# Tuning a minibinder against a PTS EIIA domain

The starting design was an 81-residue minibinder against a PTS EIIA type-2 domain-containing protein from Bacillota.

Target: MSQIDLAEVLVKEAVILDAGNVASKQMVFACLASQFKKAGVIRDTDEYIKSLEERESIGSTFMGNFIALPHGRSETVIRPGIGFLRCKEPFRYQSFDEEGDVRYVFMLAVSKGEEGSNEHLRVLASLARLLAHREFIEKLEQVETYEELLAIVKTCQQEIAG

Starting binder: MKFYYIAYYVNKDEEKEFDTVKEALEQVEKYIEELGDSPDEIVILFAIEEESGNIPILGIYIKKGGAYESRTLDILLEEEQ

Here is the predicted structure of the unmutated complex.
Amino acid sequence: MSQIDLAEVLVKEAVILDAGNVASKQMVFACLASQFKKAGVIRDTDEYIKSLEERESIGSTFMGNFIALPHGRSETVIRPGIGFLRCKEPFRYQSFDEEGDVRYVFMLAVSKGEEGSNEHLRVLASLARLLAHREFIEKLEQVETYEELLAIVKTCQQEIAG
Amino acid sequence: MKFYYIAYYVNKDEEKEFDTVKEALEQVEKYIEELGDSPDEIVILFAIEEESGNIPILGIYIKKGGAYESRTLDILLEEEQ
Repeated sequence: MSQIDLAEVLVKEAVILDAGNVASKQMVFACLASQFKKAGVIRDTDEYIKSLEERESIGSTFMGNFIALPHGRSETVIRPGIGFLRCKEPFRYQSFDEEGDVRYVFMLAVSKGEEGSNEHLRVLASLARLLAHREFIEKLEQVETYEELLAIVKTCQQEIAG
Repeated sequence: MKFYYIAYYVNKDEEKEFDTVKEALEQVEKYIEELGDSPDEIVILFAIEEESGNIPILGIYIKKGGAYESRTLDILLEEEQ
């Protein structure tokens, strides 16, 4: 069992449900990065956003099915964190050479100070595995609180792992 | 910009590294042949950018249904051309 317990890296302050008037990817980056800083996940929002843009420049973070998975590795990241934003209405997400409608954004912060490139890879793999399951996505539409989100992440991840 | 590639069979926690995307895709095909009928069986193709440690996801492969293809495949094609 090598999967990361995603519930331990989900950042309460960076869970935004029913975000309205989302006009761009950059709005989402700014919003979630601000909450990461408030939560002590990152030191500097501008430095972290720069790391996201550097990652965006080498390949898309649009995953299809209304999901985006922006992620950045940076010295400004103090501890690993996952932020979540659910839009009230889909918005057009342009990433590298792809674009599509996005309603769910999972944003991942990982520090450069961790020597485990395998840990970064396993966090991404664990999240991608969970997001590939339709039942999880359907439950995401129904959550109303951070505690409910945390509960479905724990339950679904355990059910998938068997 | 320099990459190496990982074909990762998530459910077995088994991965192999490659210097080229072509070799990595061949390994992905082998893992796909091993996939069970369960939607829990996932193979992921990663690229790892050597200087930054950034990890673009090039493909997500699930048998029987919720399969993703990577949205970063254009990086692979550019490198091969």

The binder's strands lay against the target's helical H120–R129 stretch, with additional contacts around target R55 and I58. All structures and binding outcomes here were computed, not measured.

## Round 1

With F46→I + G53→N + Y68→W, predicted binding deteriorated. No reliable pose emerged. Binder F46, in strand 3, had rested on target L121, L124 and A125, and binder Y68 on target M63 and A132. Reshaping these hydrophobic contacts may have spoiled the fit.

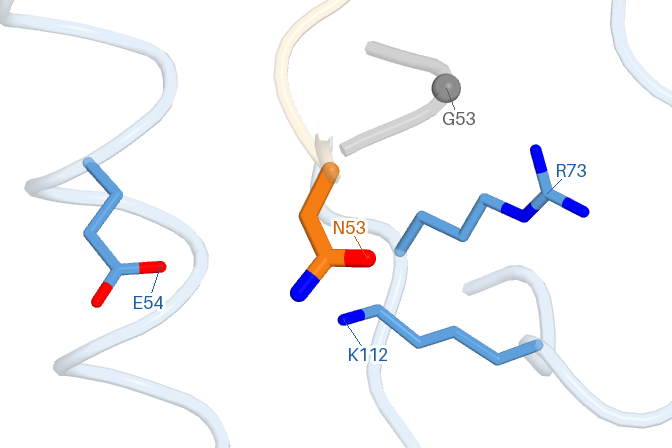
G53→N on the earlier pose near target E54, R73 and K112, with the old side chain gray, the new orange and target residues blue. Here and below, any dashes link polar atoms that lie close in one sampled model; some don't hold up in repeat predictions, and the text doesn't count them.

## Round 2

Predicted affinity for V10→D + I42→E went down. Both binder loop residues had packed against target R129. Acids might seem natural partners for arginine, but the complex could not be placed confidently, suggesting that nonpolar packing mattered there.

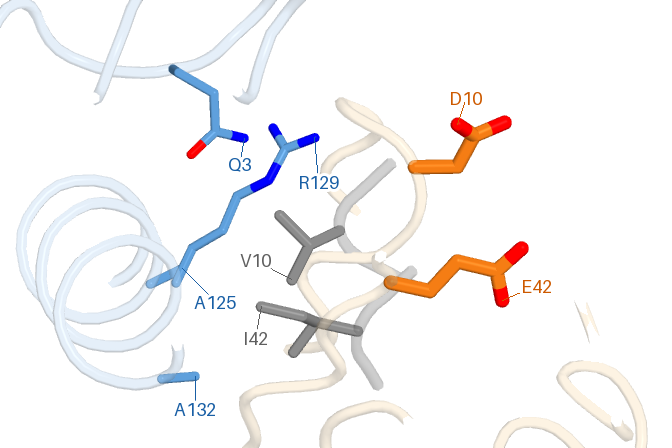
V10→D + I42→E on the earlier pose, with target A125, R129 and A132.

## Round 3

The V10→F + E49→R + I55→L variant was predicted to bind less favorably than the running best. The original residues had touched target R129, I58 and the H120/L121/L124 patch, respectively. Without a trustworthy new pose, the contacts could not explain the loss.

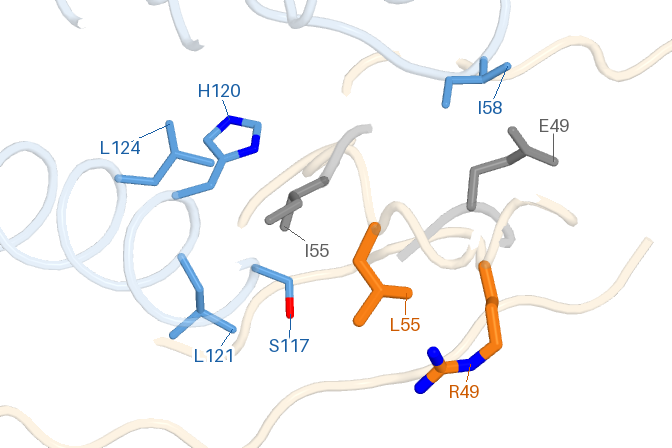
E49→R + I55→L on the earlier pose, with target I58, H120, L121 and L124.

## Round 4

The model suggested that P56→R + G66→L lowered affinity. Its pose was again uncertain. Binder P56, in strand 4, had leaned on target R55 and I58, so an arginine there may have met charge repulsion. Binder G66 had made no lasting contact.

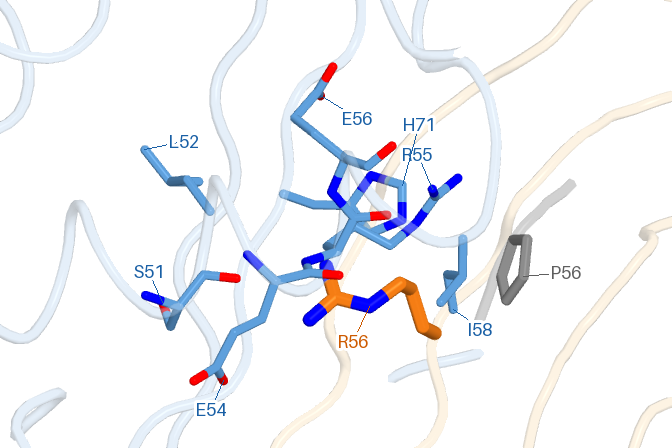
P56→R on the earlier pose, with target E54, R55 and I58.

## Round 5

With V10→Y + I62→N, predicted binding improved greatly, making this the running best. Binder V10 had reached only target R129, whereas tyrosine also covered Q3, A125 and S126. Position 62 lost a faint contact with target A132. The broad ring was the likelier contributor, though neither change was tried alone.

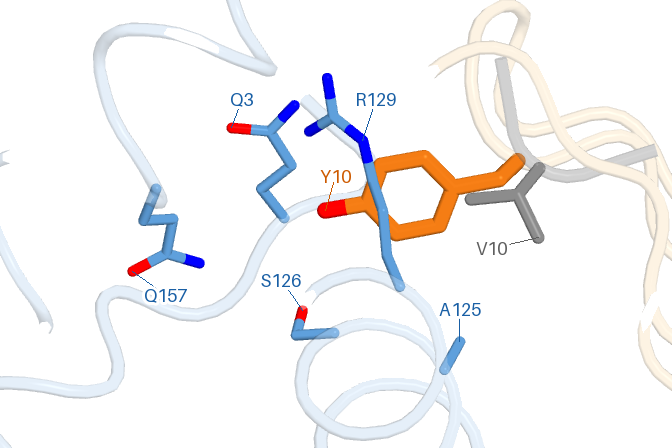
V10→Y with target Q3, A125, S126 and R129.

## Round 6

Predicted affinity for Y10→E + E15→I + E49→S fell. Binder E10 formed a salt bridge with target R129 but gave up tyrosine's other contacts. Position 15 traded its salt bridge to target R122 for packing on L121, and binder S49 only grazed target I58. The new ion pair apparently could not repay these losses.

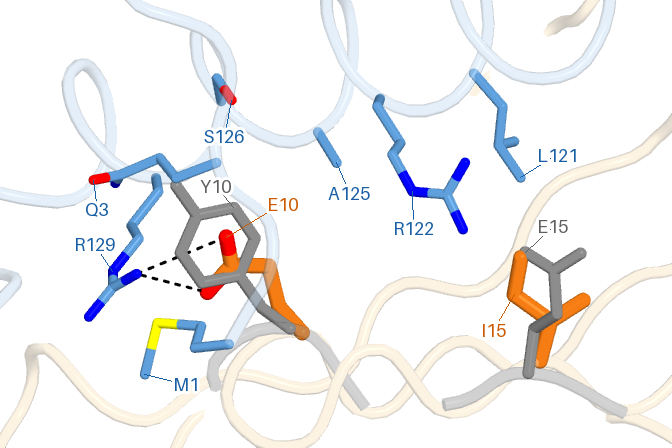
Y10→E + E15→I with target L121, R122, S126 and R129.

## Round 7

In the modelled complex, Y8→G + Y10→H + S70→G was predicted to bind far less favorably. Binder position 8 lost its contact with target A125. Binder H10 kept target A125 and R129 and reached M1, but lost Q3 and S126. Position 70 stayed marginal. Removing aromatic surface, and perhaps loosening strand 1 with glycine, probably hurt.

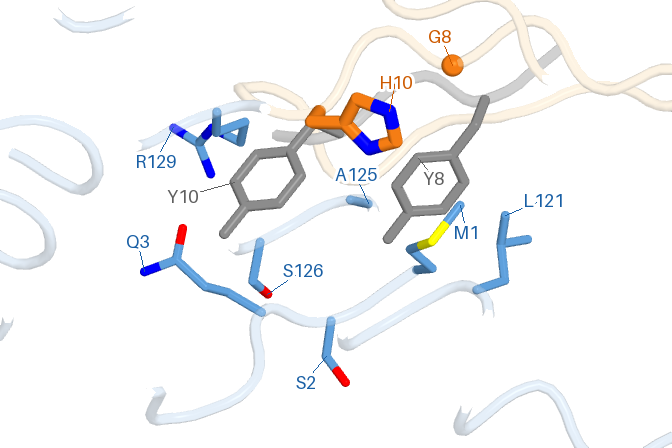
Y8→G + Y10→H with target A125, S126 and R129.

## Round 8

The model put affinity lower after F3→I + R71→N. Binder positions 3 and 1 both lost contact with target I58. In the binder's second helix, N71 still held target E98 but lacked arginine's hydrogen bond to the D97 backbone. Both replacements may have been too short.

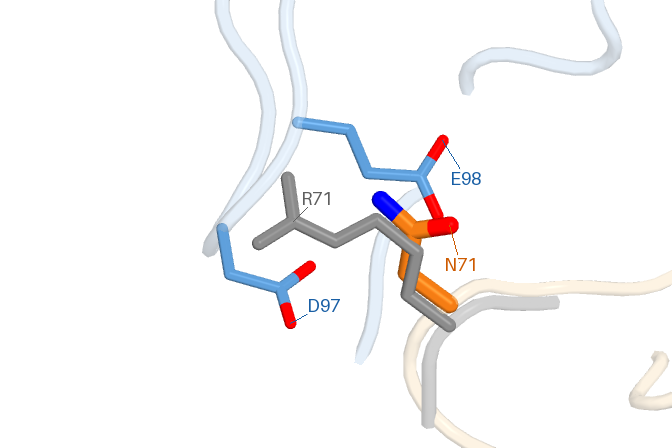
R71→N with target D97 and E98.

## Round 9

With D40→R + I42→H, predicted binding weakened. Binder loop position 40 lost its hydrogen bond and packing with target H133, while gaining E159. Binder H42 touched target R129 and H133. Adding positive charge near R129 may have been unfavorable.

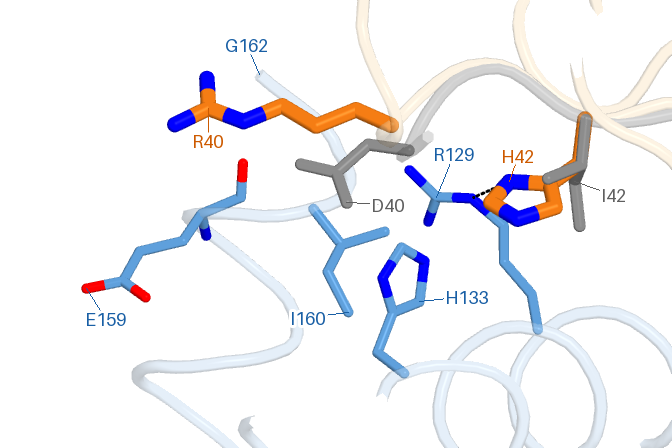
D40→R + I42→H with target R129, H133, E159 and I160.

## Round 10

Predicted affinity for P56→I + A67→L rose, and both changes were kept. Binder I56 stayed on target I58, while neighboring I55 gained a backbone hydrogen bond to target R55, possibly because removing proline freed the strand. Binder L67 packed on target A132, which alanine had only brushed.

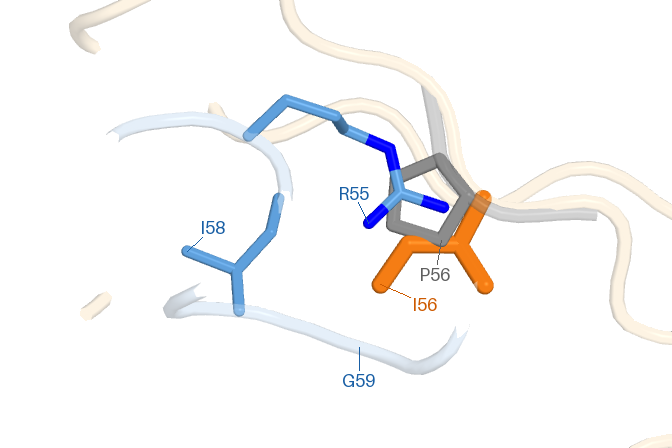
P56→I with target R55, I58 and G59.

## Round 11

The G53→S + Y68→L variant was predicted to bind about as well as the running best and was not kept. Binder S53 gained a hydrogen bond to target R73 as binder S52 lost one, perhaps an even trade. Leucine preserved tyrosine's contact with target M63.

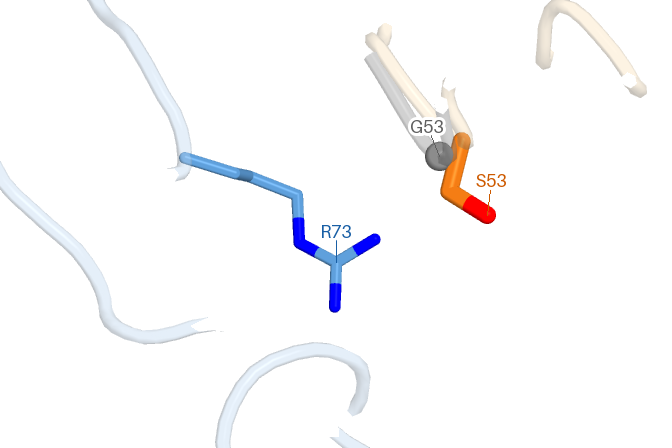
G53→S with target R73.

## Round 12

The model suggested that F3→L + D13→E + E49→D left affinity about where it was, so the running best stood. Binder position 13 exchanged its salt bridge with target R122 for hydrogen bonds to Q3. Positions 3 and 49 loosened their contacts with target I58, apparently at little net cost.

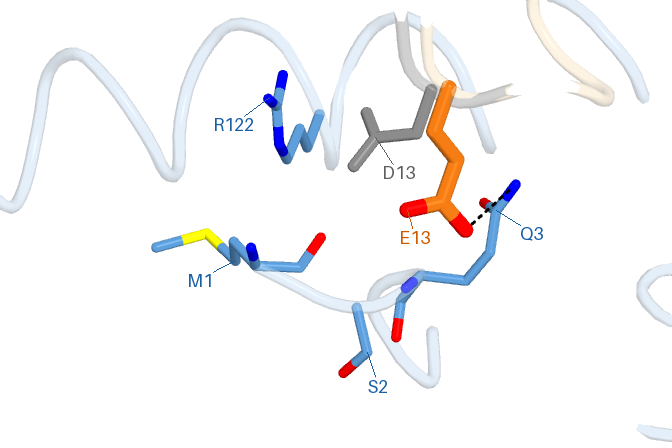
D13→E with target S2, Q3 and R122.

## Round 13

With D40→W + G53→E + I55→L, predicted binding improved, and all three were carried forward. Binder W40 left target I160 and spread over R129, L130 and H133. Binder E53 formed a salt bridge and backbone hydrogen bond with target R73, plus a hydrogen bond to S117. Binder L55 kept isoleucine's contacts, so the ring and the acid were the likelier sources of the gain.

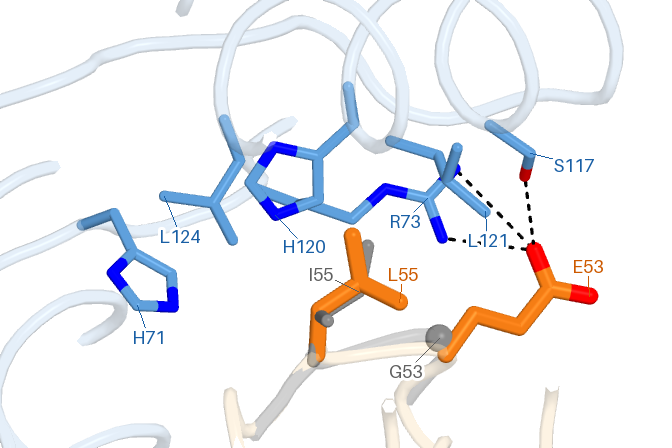
G53→E + I55→L with target R73, S117, H120, L121 and L124.

## Round 14

Predicted affinity for F46→Y + I57→K dropped sharply. Binder F46 had covered target L121, L124 and A125, and binder I57 target M63 and L124. Neither replacement held a stable contact, the pose shifted, and binder W40 lost target R129 and L130. This hydrophobic patch probably could not accommodate the hydroxyl, the charge, or both.

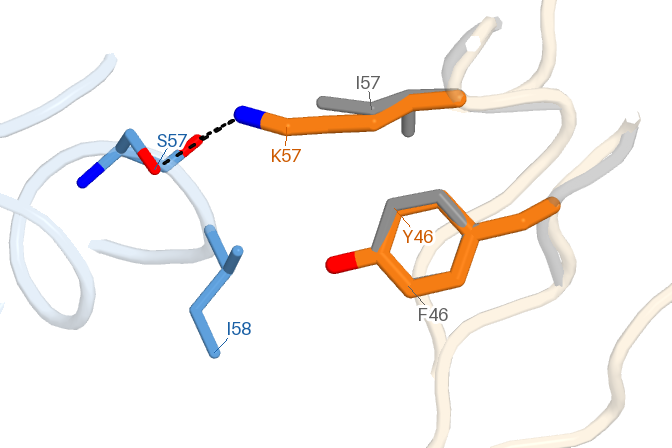
F46→Y + I57→K, with the old binder laid onto the new pose beside target S57 and I58.

## Round 15

In computed binding, N54→Y + L55→I + T72→A roughly matched the running best and was set aside. Binder Y54 added hydrogen bonds to target S51 and E54, position 55 kept its partners, and position 72 lost only faint contacts. Why the added bonds brought no gain was unclear.

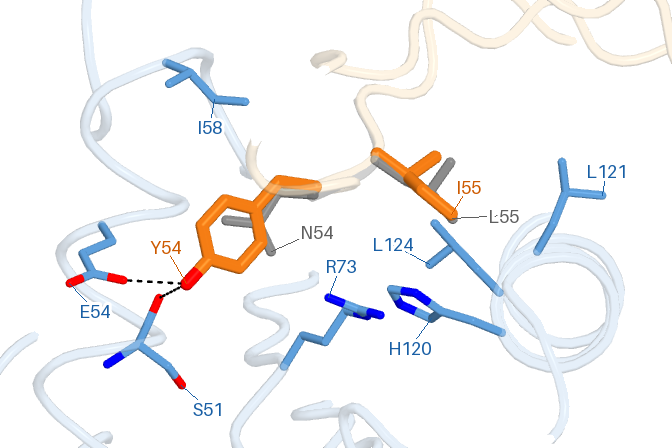
N54→Y + L55→I with target S51, E54, R73 and L121.

## Round 16

The model predicted affinity to be essentially unchanged by E15→K + I75→A, and the running best remained. Binder position 15 lost its salt bridge to target R122, and position 75 a glancing contact with target D97. The bridge seemed dispensable, perhaps because binder D13 also paired with R122.

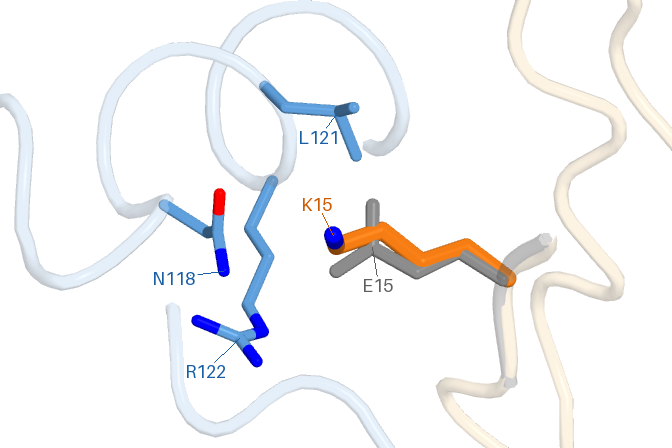
E15→K with target N118, L121 and R122.

## Round 17

With I6→Q + I56→A, predicted binding deteriorated. Binder I6, in strand 1, had packed on target L121, and binder I56 on target I58. Both replacements hardly reached those partners, suggesting a loss of useful hydrophobic burial.

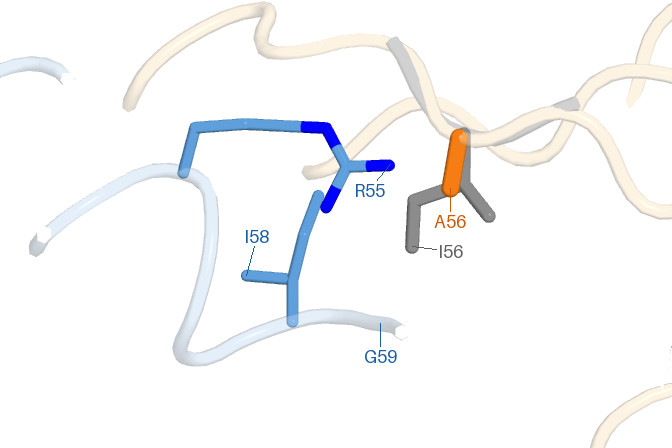
I56→A with target R55, I58 and G59.

## What the predictions favor

The best design came from round 13 and carried V10→Y + D40→W + G53→E + I55→L + P56→I + I62→N + A67→L. It had a confidently modelled interface and was predicted to bind far better than the start.

Final binder: MKFYYIAYYYNKDEEKEFDTVKEALEQVEKYIEELGDSPWEIVILFAIEEESENLIILGIYNKKGGLYESRTLDILLEEEQ

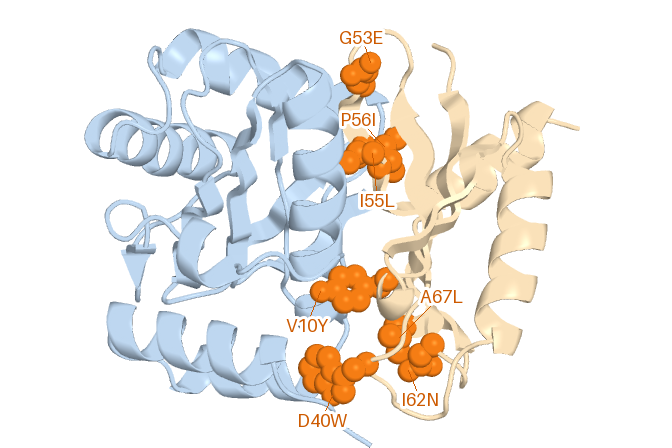
The final complex, with the target pale blue, the binder pale orange and changed side chains as orange spheres.

Because changes came in groups, advice on individual positions is inference. The predictions favor a hydrophobic center: binder I6, Y8, I44, F46, leucine or isoleucine at 55, and I57 covering target L121, L124 and A125. Beside it, they favor aliphatic side chains at binder 56 and 67 against target I58 and A132.

Around target R129, they favor broad packing from binder Y10, W40 and I42. Polar contacts suit the rim, notably binder E53 with target R73 and binder R71 with target D97 and E98, while binder positions 13, 15 and 54 appear tolerant.

The predictions disfavor polar or charged groups in the hydrophobic center, shrinking binder positions 8 or 56, and replacing the packing around target R129 with charges of either sign.